Client: The target is a glycosyltransferase family 2 protein from an unclassified Mesorhizobium: MTEASVVICADTLDRWDDLNAAIASVRRQTCPAREIILVVDNDEALLERARREIEGVFVTPNTNVRGLCGGRTTGAGLASAPVVAFLDDDAIADERWLDELLMPYAHPRVLGVGGRLEPLRRKPRPWWFLC

The starting nanobody, numbered sequentially along its chain, is: QVQLQESGGGLVQAGDSLRLSCAASGRTSLIIAMGWFRQAPGKEREFVAGIFKPGDITHYADFVKGRFTISRDNVKNTVYLQMNSLKPEDTAVYYCAARLRYSEDFDESEFSYWGQGTQVTVSS

Folding the sequences together gives this model.
Amino acid sequence: MTEASVVICADTLDRWDDLNAAIASVRRQTCPAREIILVVDNDEALLERARREIEGVFVTPNTNVRGLCGGRTTGAGLASAPVVAFLDDDAIADERWLDELLMPYAHPRVLGVGGRLEPLRRKPRPWWFLC
Amino acid sequence: QVQLQESGGGLVQAGDSLRLSCAASGRTSLIIAMGWFRQAPGKEREFVAGIFKPGDITHYADFVKGRFTISRDNVKNTVYLQMNSLKPEDTAVYYCAARLRYSEDFDESEFSYWGQGTQVTVSS
């Protein structure tokens, strides 16, 4: 029932291999992500290459202020799941990352209906940490 | 590694409705979008409608004019095309297609997997 959209922000081809490893770690999750959204911040070459080469990921340019905060805002705005999880483009998520992240939302009160969600930060930053 | 199977085509009268289905199997987790194309005799295959994975965002060709609705059932990995107010000019073979990469272009070259097609015939 409770699902997460995973948002990855990237701004450089220099971390292309790291970016693909990060995406692969999301695909290996024991609790599948509803969707993976890649937000590319101010790098047309990265945007074009990602759209050409990366499968199963929604790739979009940052449409907000330049930088990580704007990129996360863009991704969160596109997310369709009740929880938005952020992963850095050079991070590898443990295979149970989403499963552990979503544990608090198994309780009906934490499904995010009509309220603020304030999960505790431990590993990759949760959706509420935009800036 | 994605297989697509259309169903629901047939012969109907002008003004009737028809619902097409497209069931996806195989590596469906990599599908980023699915859509419908059609090809009438002697014409180029043309885009009809598409649906993208994030938020079930839909797109329609201009000739649809609100008559068709695309929808998705993620549990069944099936996409539907509800066609209302059918006209004789809607007569065509309707193809389901799937793509694994995002692109702003709805050209058929962006779709990697195709069904065999289902015939829709609308008589006057």

Consultant: All structures and effects on binding here are a model's predictions, and none has been measured.

Client: The first variant changes the binder's Ile32 to Thr, Leu100 to Ile and Tyr102 to Pro. Ile32 in CDR1 rests on target Val57 and Phe58. In CDR3, Leu100 touches target Glu55 and shares a backbone hydrogen bond with Gly56, while Tyr102 lies against target Arg51 and Phe58. What happens?

Consultant: The predicted effect is strongly negative, and the nanobody has no reliable placement. Losing two hydrophobic contacts around target Phe58 could explain that, as could proline bending CDR3.

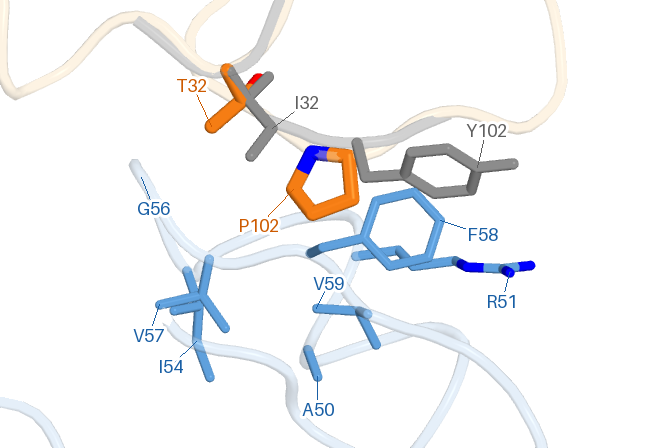
Tyr102 to Pro and Ile32 to Thr, overlaid on the earlier pose near target Arg51, Val57 and Phe58, with old side chains gray, new ones orange and target residues blue. The close-ups each come from a single predicted structure, whose polar contacts are dashed; the text goes by what most predictions agree on, which may be fewer bonds.

Client: What about Ile32 to Gly with Glu104 to Gln? Ile32 contacts target Val57 and Phe58, and Glu104 in CDR3 forms a salt bridge with target Arg51.

Consultant: This is expected to hurt badly relative to the start. No clear binding arrangement emerges. Glycine removes a hydrophobic side chain and glutamine removes a charge, so either may contribute.

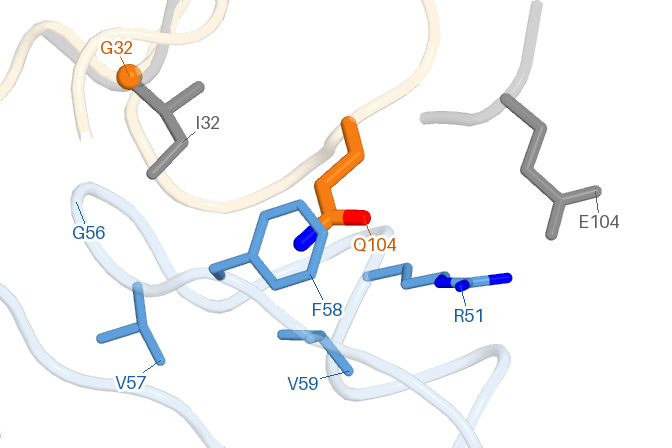
Glu104 to Gln and Ile32 to Gly, overlaid on the earlier pose near target Arg51, Val57 and Phe58.

Client: Suppose CDR3 takes Arg101 to Phe, Tyr102 to Thr and Glu104 to Gly. Arg101 touches target Arg52, Glu53 and Glu55 and hydrogen-bonds to the Arg52 backbone. The other two meet target Arg51, with Tyr102 also reaching Phe58.

Consultant: Predicted binding falls far below the start, with no dependable pose. Replacing three contacting side chains together probably strips away much of the loop's grip.

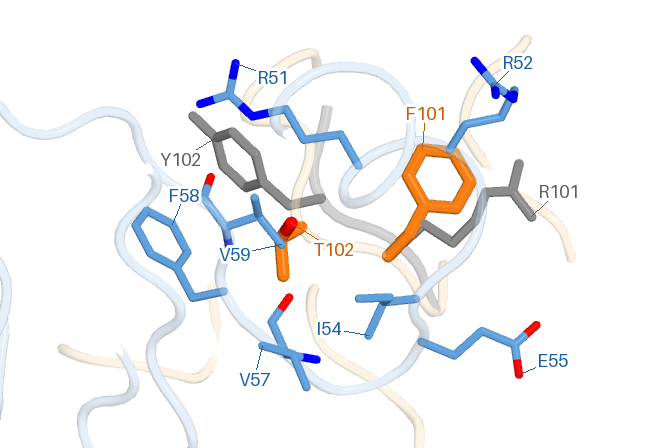
Arg101 to Phe and Tyr102 to Thr, overlaid on the earlier pose near target Arg51, Arg52 and Phe58.

Client: How about Lys53 to Gly, Leu100 to Lys and Glu104 to Tyr? Lys53 in CDR2 only grazes target Arg34 and Glu35, Leu100 meets target Glu55 and Gly56, and Glu104 pairs with target Arg51.

Consultant: A large negative effect is predicted, so the start remains the current lead. The variant finds no convincing position on the target, leaving no contacts to show which edit is responsible.

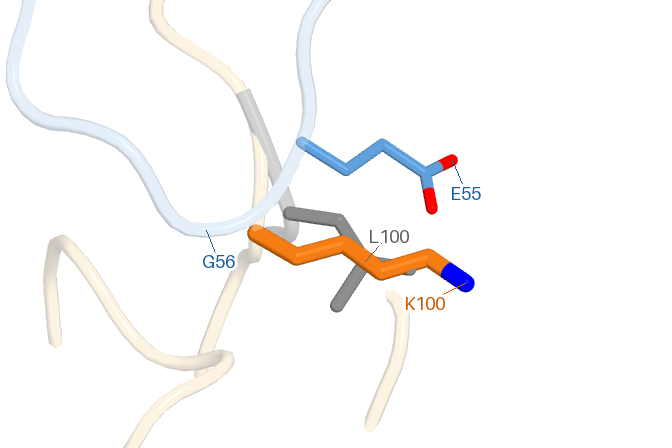
Leu100 to Lys, beside target Glu55 and Gly56.

Client: And Pro54 to Ala alone? That CDR2 proline sits against target Phe58.

Consultant: It is expected to help greatly, and this variant becomes the current lead. Ala54 touches target Ile37 as well as Phe58, and its backbone hydrogen-bonds to target Glu35. Binder Lys53 gains a bond to the target's Arg34 backbone, binder Phe52 reaches Phe58, and binder Ile32 reaches target Gly56, although Arg101 loses some packing. Unlike proline, alanine has a backbone NH and no constraining ring, which probably lets CDR2 settle more closely.

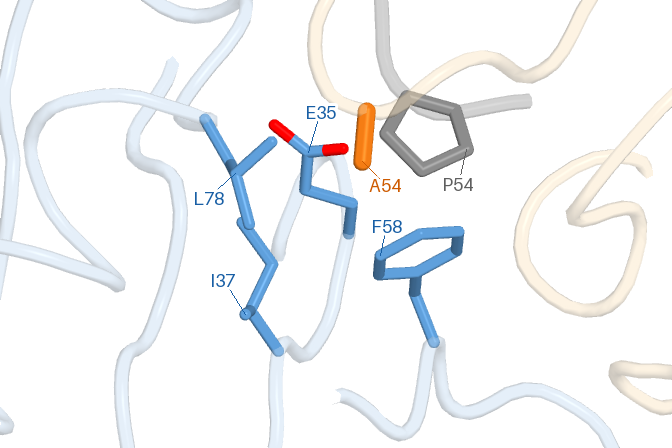
Pro54 to Ala, among target Glu35, Ile37, Phe58 and Leu78.

Client: With Ala54 in place, what do Leu30 to His and Phe52 to Met do? Leu30 in CDR1 touches target Gly56, and Phe52 in CDR2 touches target Phe58.

Consultant: Together they are expected to hurt considerably. Both contacts persist and His30 adds a hydrogen bond to target Arg27, but Lys53 slips off target Glu35 and Arg101 loses its bond to target Arg52. Flexible methionine may suit Phe58 less well than a ring, though the histidine could also be responsible.

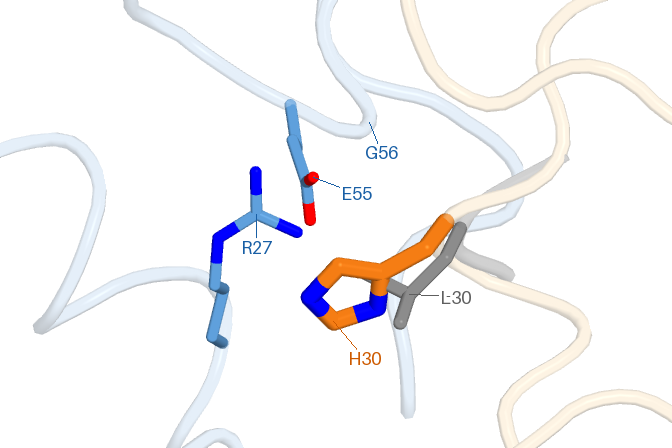
Leu30 to His, near target Arg27, Glu55 and Gly56.

Client: What of Arg101 to Phe by itself? In the current lead, this arginine bonds to the target's Arg52 backbone and touches Glu55.

Consultant: The predicted effect is sharply negative, and no trustworthy pose remains. Phenylalanine has neither a side-chain hydrogen bond donor nor a positive charge, so it likely suits this polar, partly acidic patch poorly.

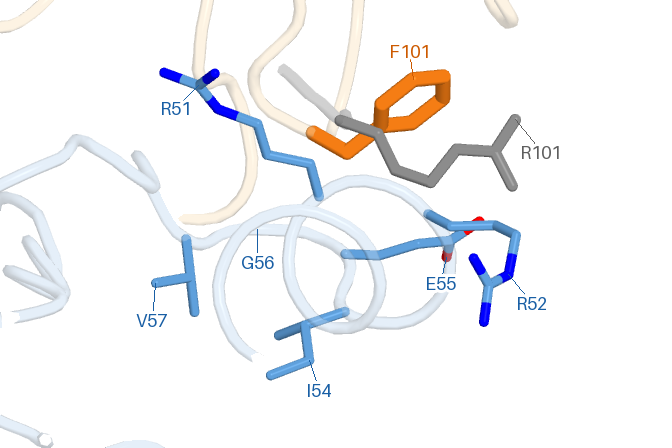
Arg101 to Phe, overlaid on the earlier pose near target Arg52 and Glu55.

Client: Next come Leu100 to His and Glu104 to Asp. Leu100 meets target Glu55 and Gly56, while Glu104 now has no lasting contact.

Consultant: They are expected to hurt, though less severely. His100 keeps the backbone bond with target Gly56 but stops touching Glu55. That lost packing may be the cost, or the shorter aspartate may alter the loop.

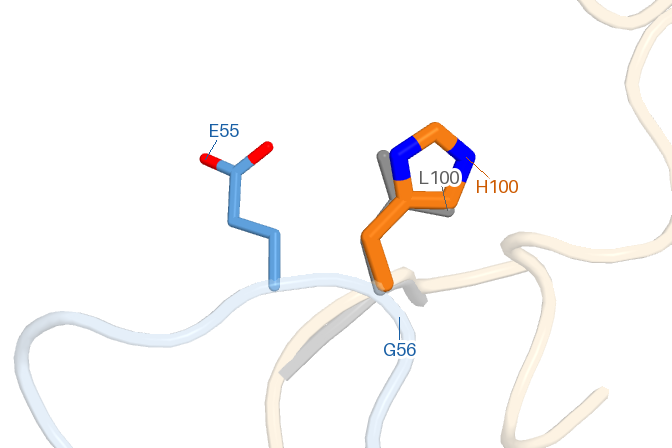
Leu100 to His, beside target Glu55 and Gly56.

Client: How does Tyr102 to Ile fare? The tyrosine lies against target Arg51 and Phe58.

Consultant: It has a large negative predicted effect. Ile102 touches the same two residues, yet binder Ala54 loses its backbone bond to target Glu35. A flat aromatic ring plausibly fits against arginine and phenylalanine in a way that a branched side chain cannot.

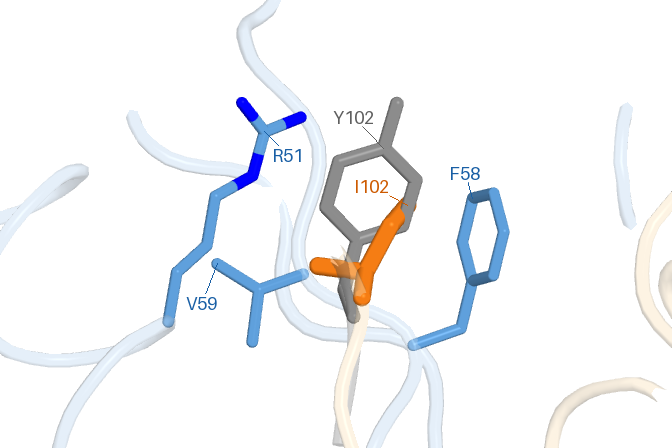
Tyr102 to Ile, with target Arg51, Phe58 and Val59.

Client: Consider Phe52 to Tyr with Asp107 to Ser. Phe52 rests on target Phe58, and Asp107 in CDR3 makes no consistent contact.

Consultant: The predicted effect is positive, and both edits join Ala54 in the current lead. Tyr52 keeps an aromatic ring on Phe58, Ser107 stays off the target, and Arg101 loses its bond to target Arg52. These contacts do not explain the gain, and neither edit can be credited alone.

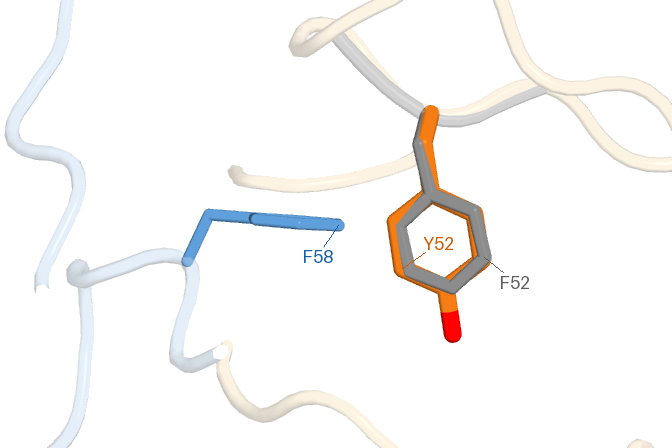
Phe52 to Tyr, beside target Phe58.

Client: What follows from Ala54 to Leu? The alanine touches target Ile37 and Phe58.

Consultant: That is expected to hurt a great deal. Leu54 additionally reaches target Glu35 and Leu78, and Arg101 regains its bond. However, binder Lys53 and Gly55 lose their bonds to the target backbone at Arg34 and Leu78, and Ile32 leaves Phe58. The extra bulk probably props CDR2 away from the surface.

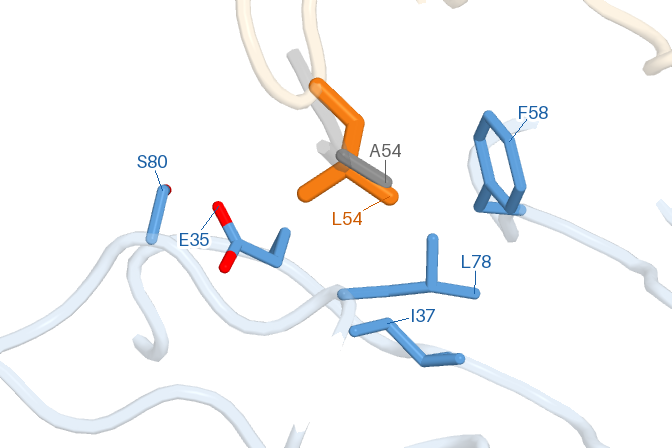
Ala54 to Leu, among target Glu35, Ile37, Phe58 and Leu78.

Client: And Ile32 to Trp with Tyr102 to Asp? Ile32 covers target Gly56, Val57 and Phe58, and Tyr102 meets target Arg51 and Phe58.

Consultant: The prediction is heavily negative, with no settled placement. Tryptophan may be too large for its site, while aspartate puts a charge where a ring lay against Phe58. Either could disrupt the fit.

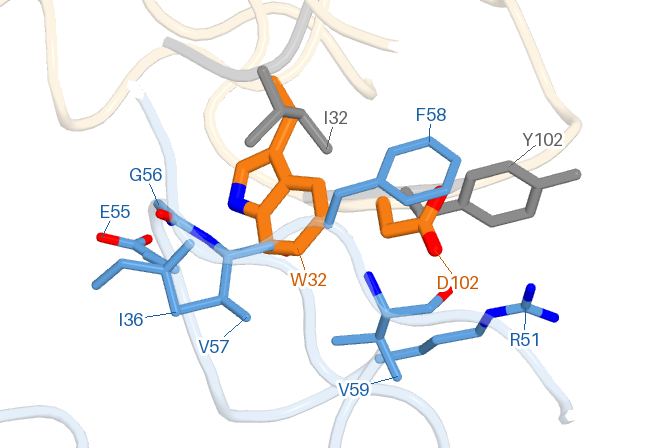
Ile32 to Trp and Tyr102 to Asp, overlaid on the earlier pose near target Arg51, Val57 and Phe58.

Client: Another variant has Asp56 to Gly in the binder's CDR2, plus Arg99 to Met and Phe106 to Trp in CDR3. None of the old residues holds a steady contact with the target.

Consultant: The set is expected to help, and all three edits enter the current lead. The new residues make no steady contact either. Binder Arg101 gains target Arg51 and recovers its bond to Arg52 while leaving Ile54, and binder Ile32 leaves Phe58. An indirect effect on loop shape seems likely, but it cannot be assigned to one edit.

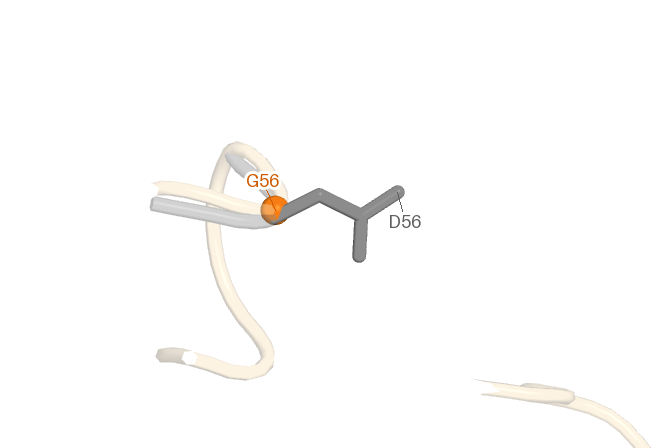
The binder's Asp56 to Gly edit, with no target residue close enough to draw.

Client: What about Tyr52 to Pro and Tyr102 to Asn? Both rings touch target Phe58, and Tyr102 also touches Arg51.

Consultant: Predicted binding suffers greatly. Pro52 loses hold of the target. Asn102 keeps Arg51 and bonds to the target backbone at Val57 and Val59, but leaves Phe58, and binder Arg101 comes away from Arg51 and Arg52. The new hydrogen bonds apparently cannot make up for those losses.

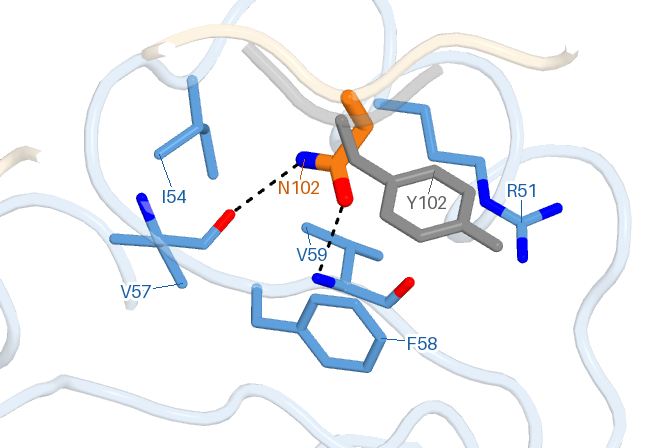
Tyr102 to Asn, near target Arg51, Val57, Phe58 and Val59.

Client: Take Gly55 to Ala, Arg101 to Leu and Glu104 to Asp. Gly55 in CDR2 shares a backbone bond with target Leu78, Arg101 engages target Arg51 and Arg52, and Glu104 just brushes Arg51.

Consultant: These are expected to hurt severely, and the pose becomes uncertain. Like phenylalanine, leucine cannot supply arginine's side-chain hydrogen bond. Alanine might also strain a turn that needs glycine.

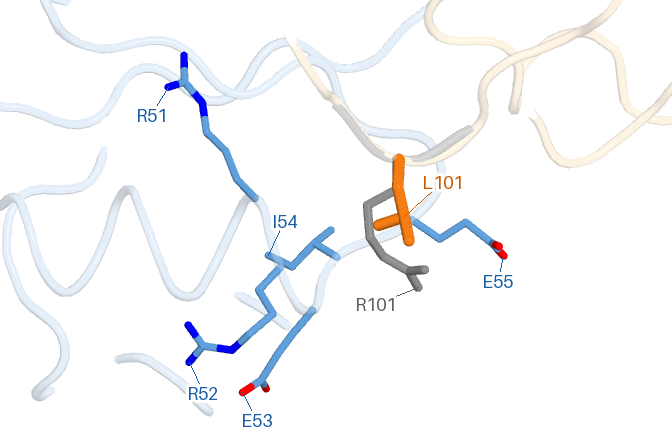
Arg101 to Leu, overlaid on the earlier pose near target Arg51, Arg52 and Glu55.

Client: How do Lys53 to Gly, Ala54 to Pro and Leu100 to Lys compare? Lys53 holds target Arg34 and Glu35, Ala54 touches target Ile37 and Phe58, and Leu100 bonds to the target's Gly56 backbone.

Consultant: Their predicted effect is strongly negative. Lys100 keeps the backbone bond and adds a salt bridge to target Glu55, and Pro54 adds contacts with target Glu35 and Leu78. But Gly53 only skims Phe58, binder Leu30 leaves target Gly56, and framework Asn74 leaves target Arg34. A poorer CDR2 fit probably outweighs the new charge pair.

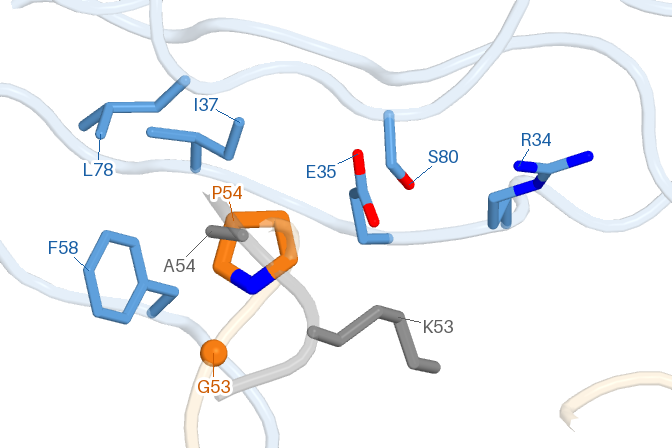
Ala54 to Pro and Lys53 to Gly, near target Arg34, Glu35, Ile37 and Phe58.

Client: Which design comes out best overall?

Consultant: It carries Phe52 to Tyr, Pro54 to Ala, Asp56 to Gly, Arg99 to Met, Phe106 to Trp and Asp107 to Ser. Its interface is confidently modelled, and it is predicted to bind far better than the start: QVQLQESGGGLVQAGDSLRLSCAASGRTSLIIAMGWFRQAPGKEREFVAGIYKAGGITHYADFVKGRFTISRDNVKNTVYLQMNSLKPEDTAVYYCAAMLRYSEDWSESEFSYWGQGTQVTVSS

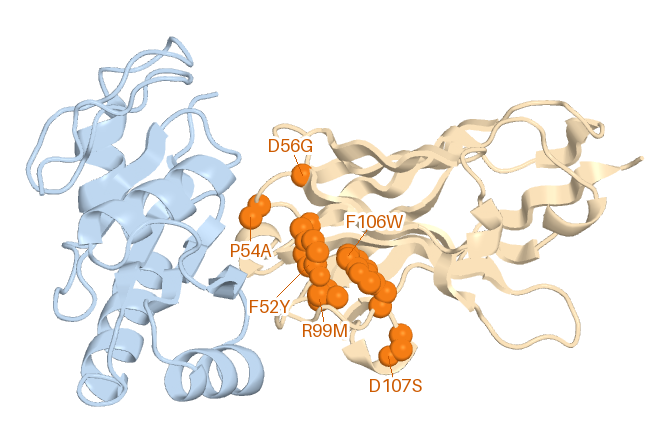
The whole final complex, with the target pale blue, the binder pale orange and side chains that differ from the start as orange spheres.

Client: So what does this target want from a binder?

Consultant: The predictions favor aromatic rings at binder positions 52 and 102, both against target Phe58, with the clearer evidence for Tyr102. They favor a small alanine at 54, against target Ile37 and Phe58, flanked by Lys53 and Gly55 bonding to the target backbone. They also favor arginine at 101, beside target Arg51 and Arg52. Binder Leu30, Ile32 and Leu100 gather around target Gly56 and look worth keeping, although they change only alongside other edits. Loop positions outside the interface may offer further gains.

The predictions argue against proline or a bulky residue at 54, a hydrophobic replacement at 101 and loss of the ring at 102. An added hydrogen bond or salt bridge is not expected to be enough when the surrounding loops lose their fit.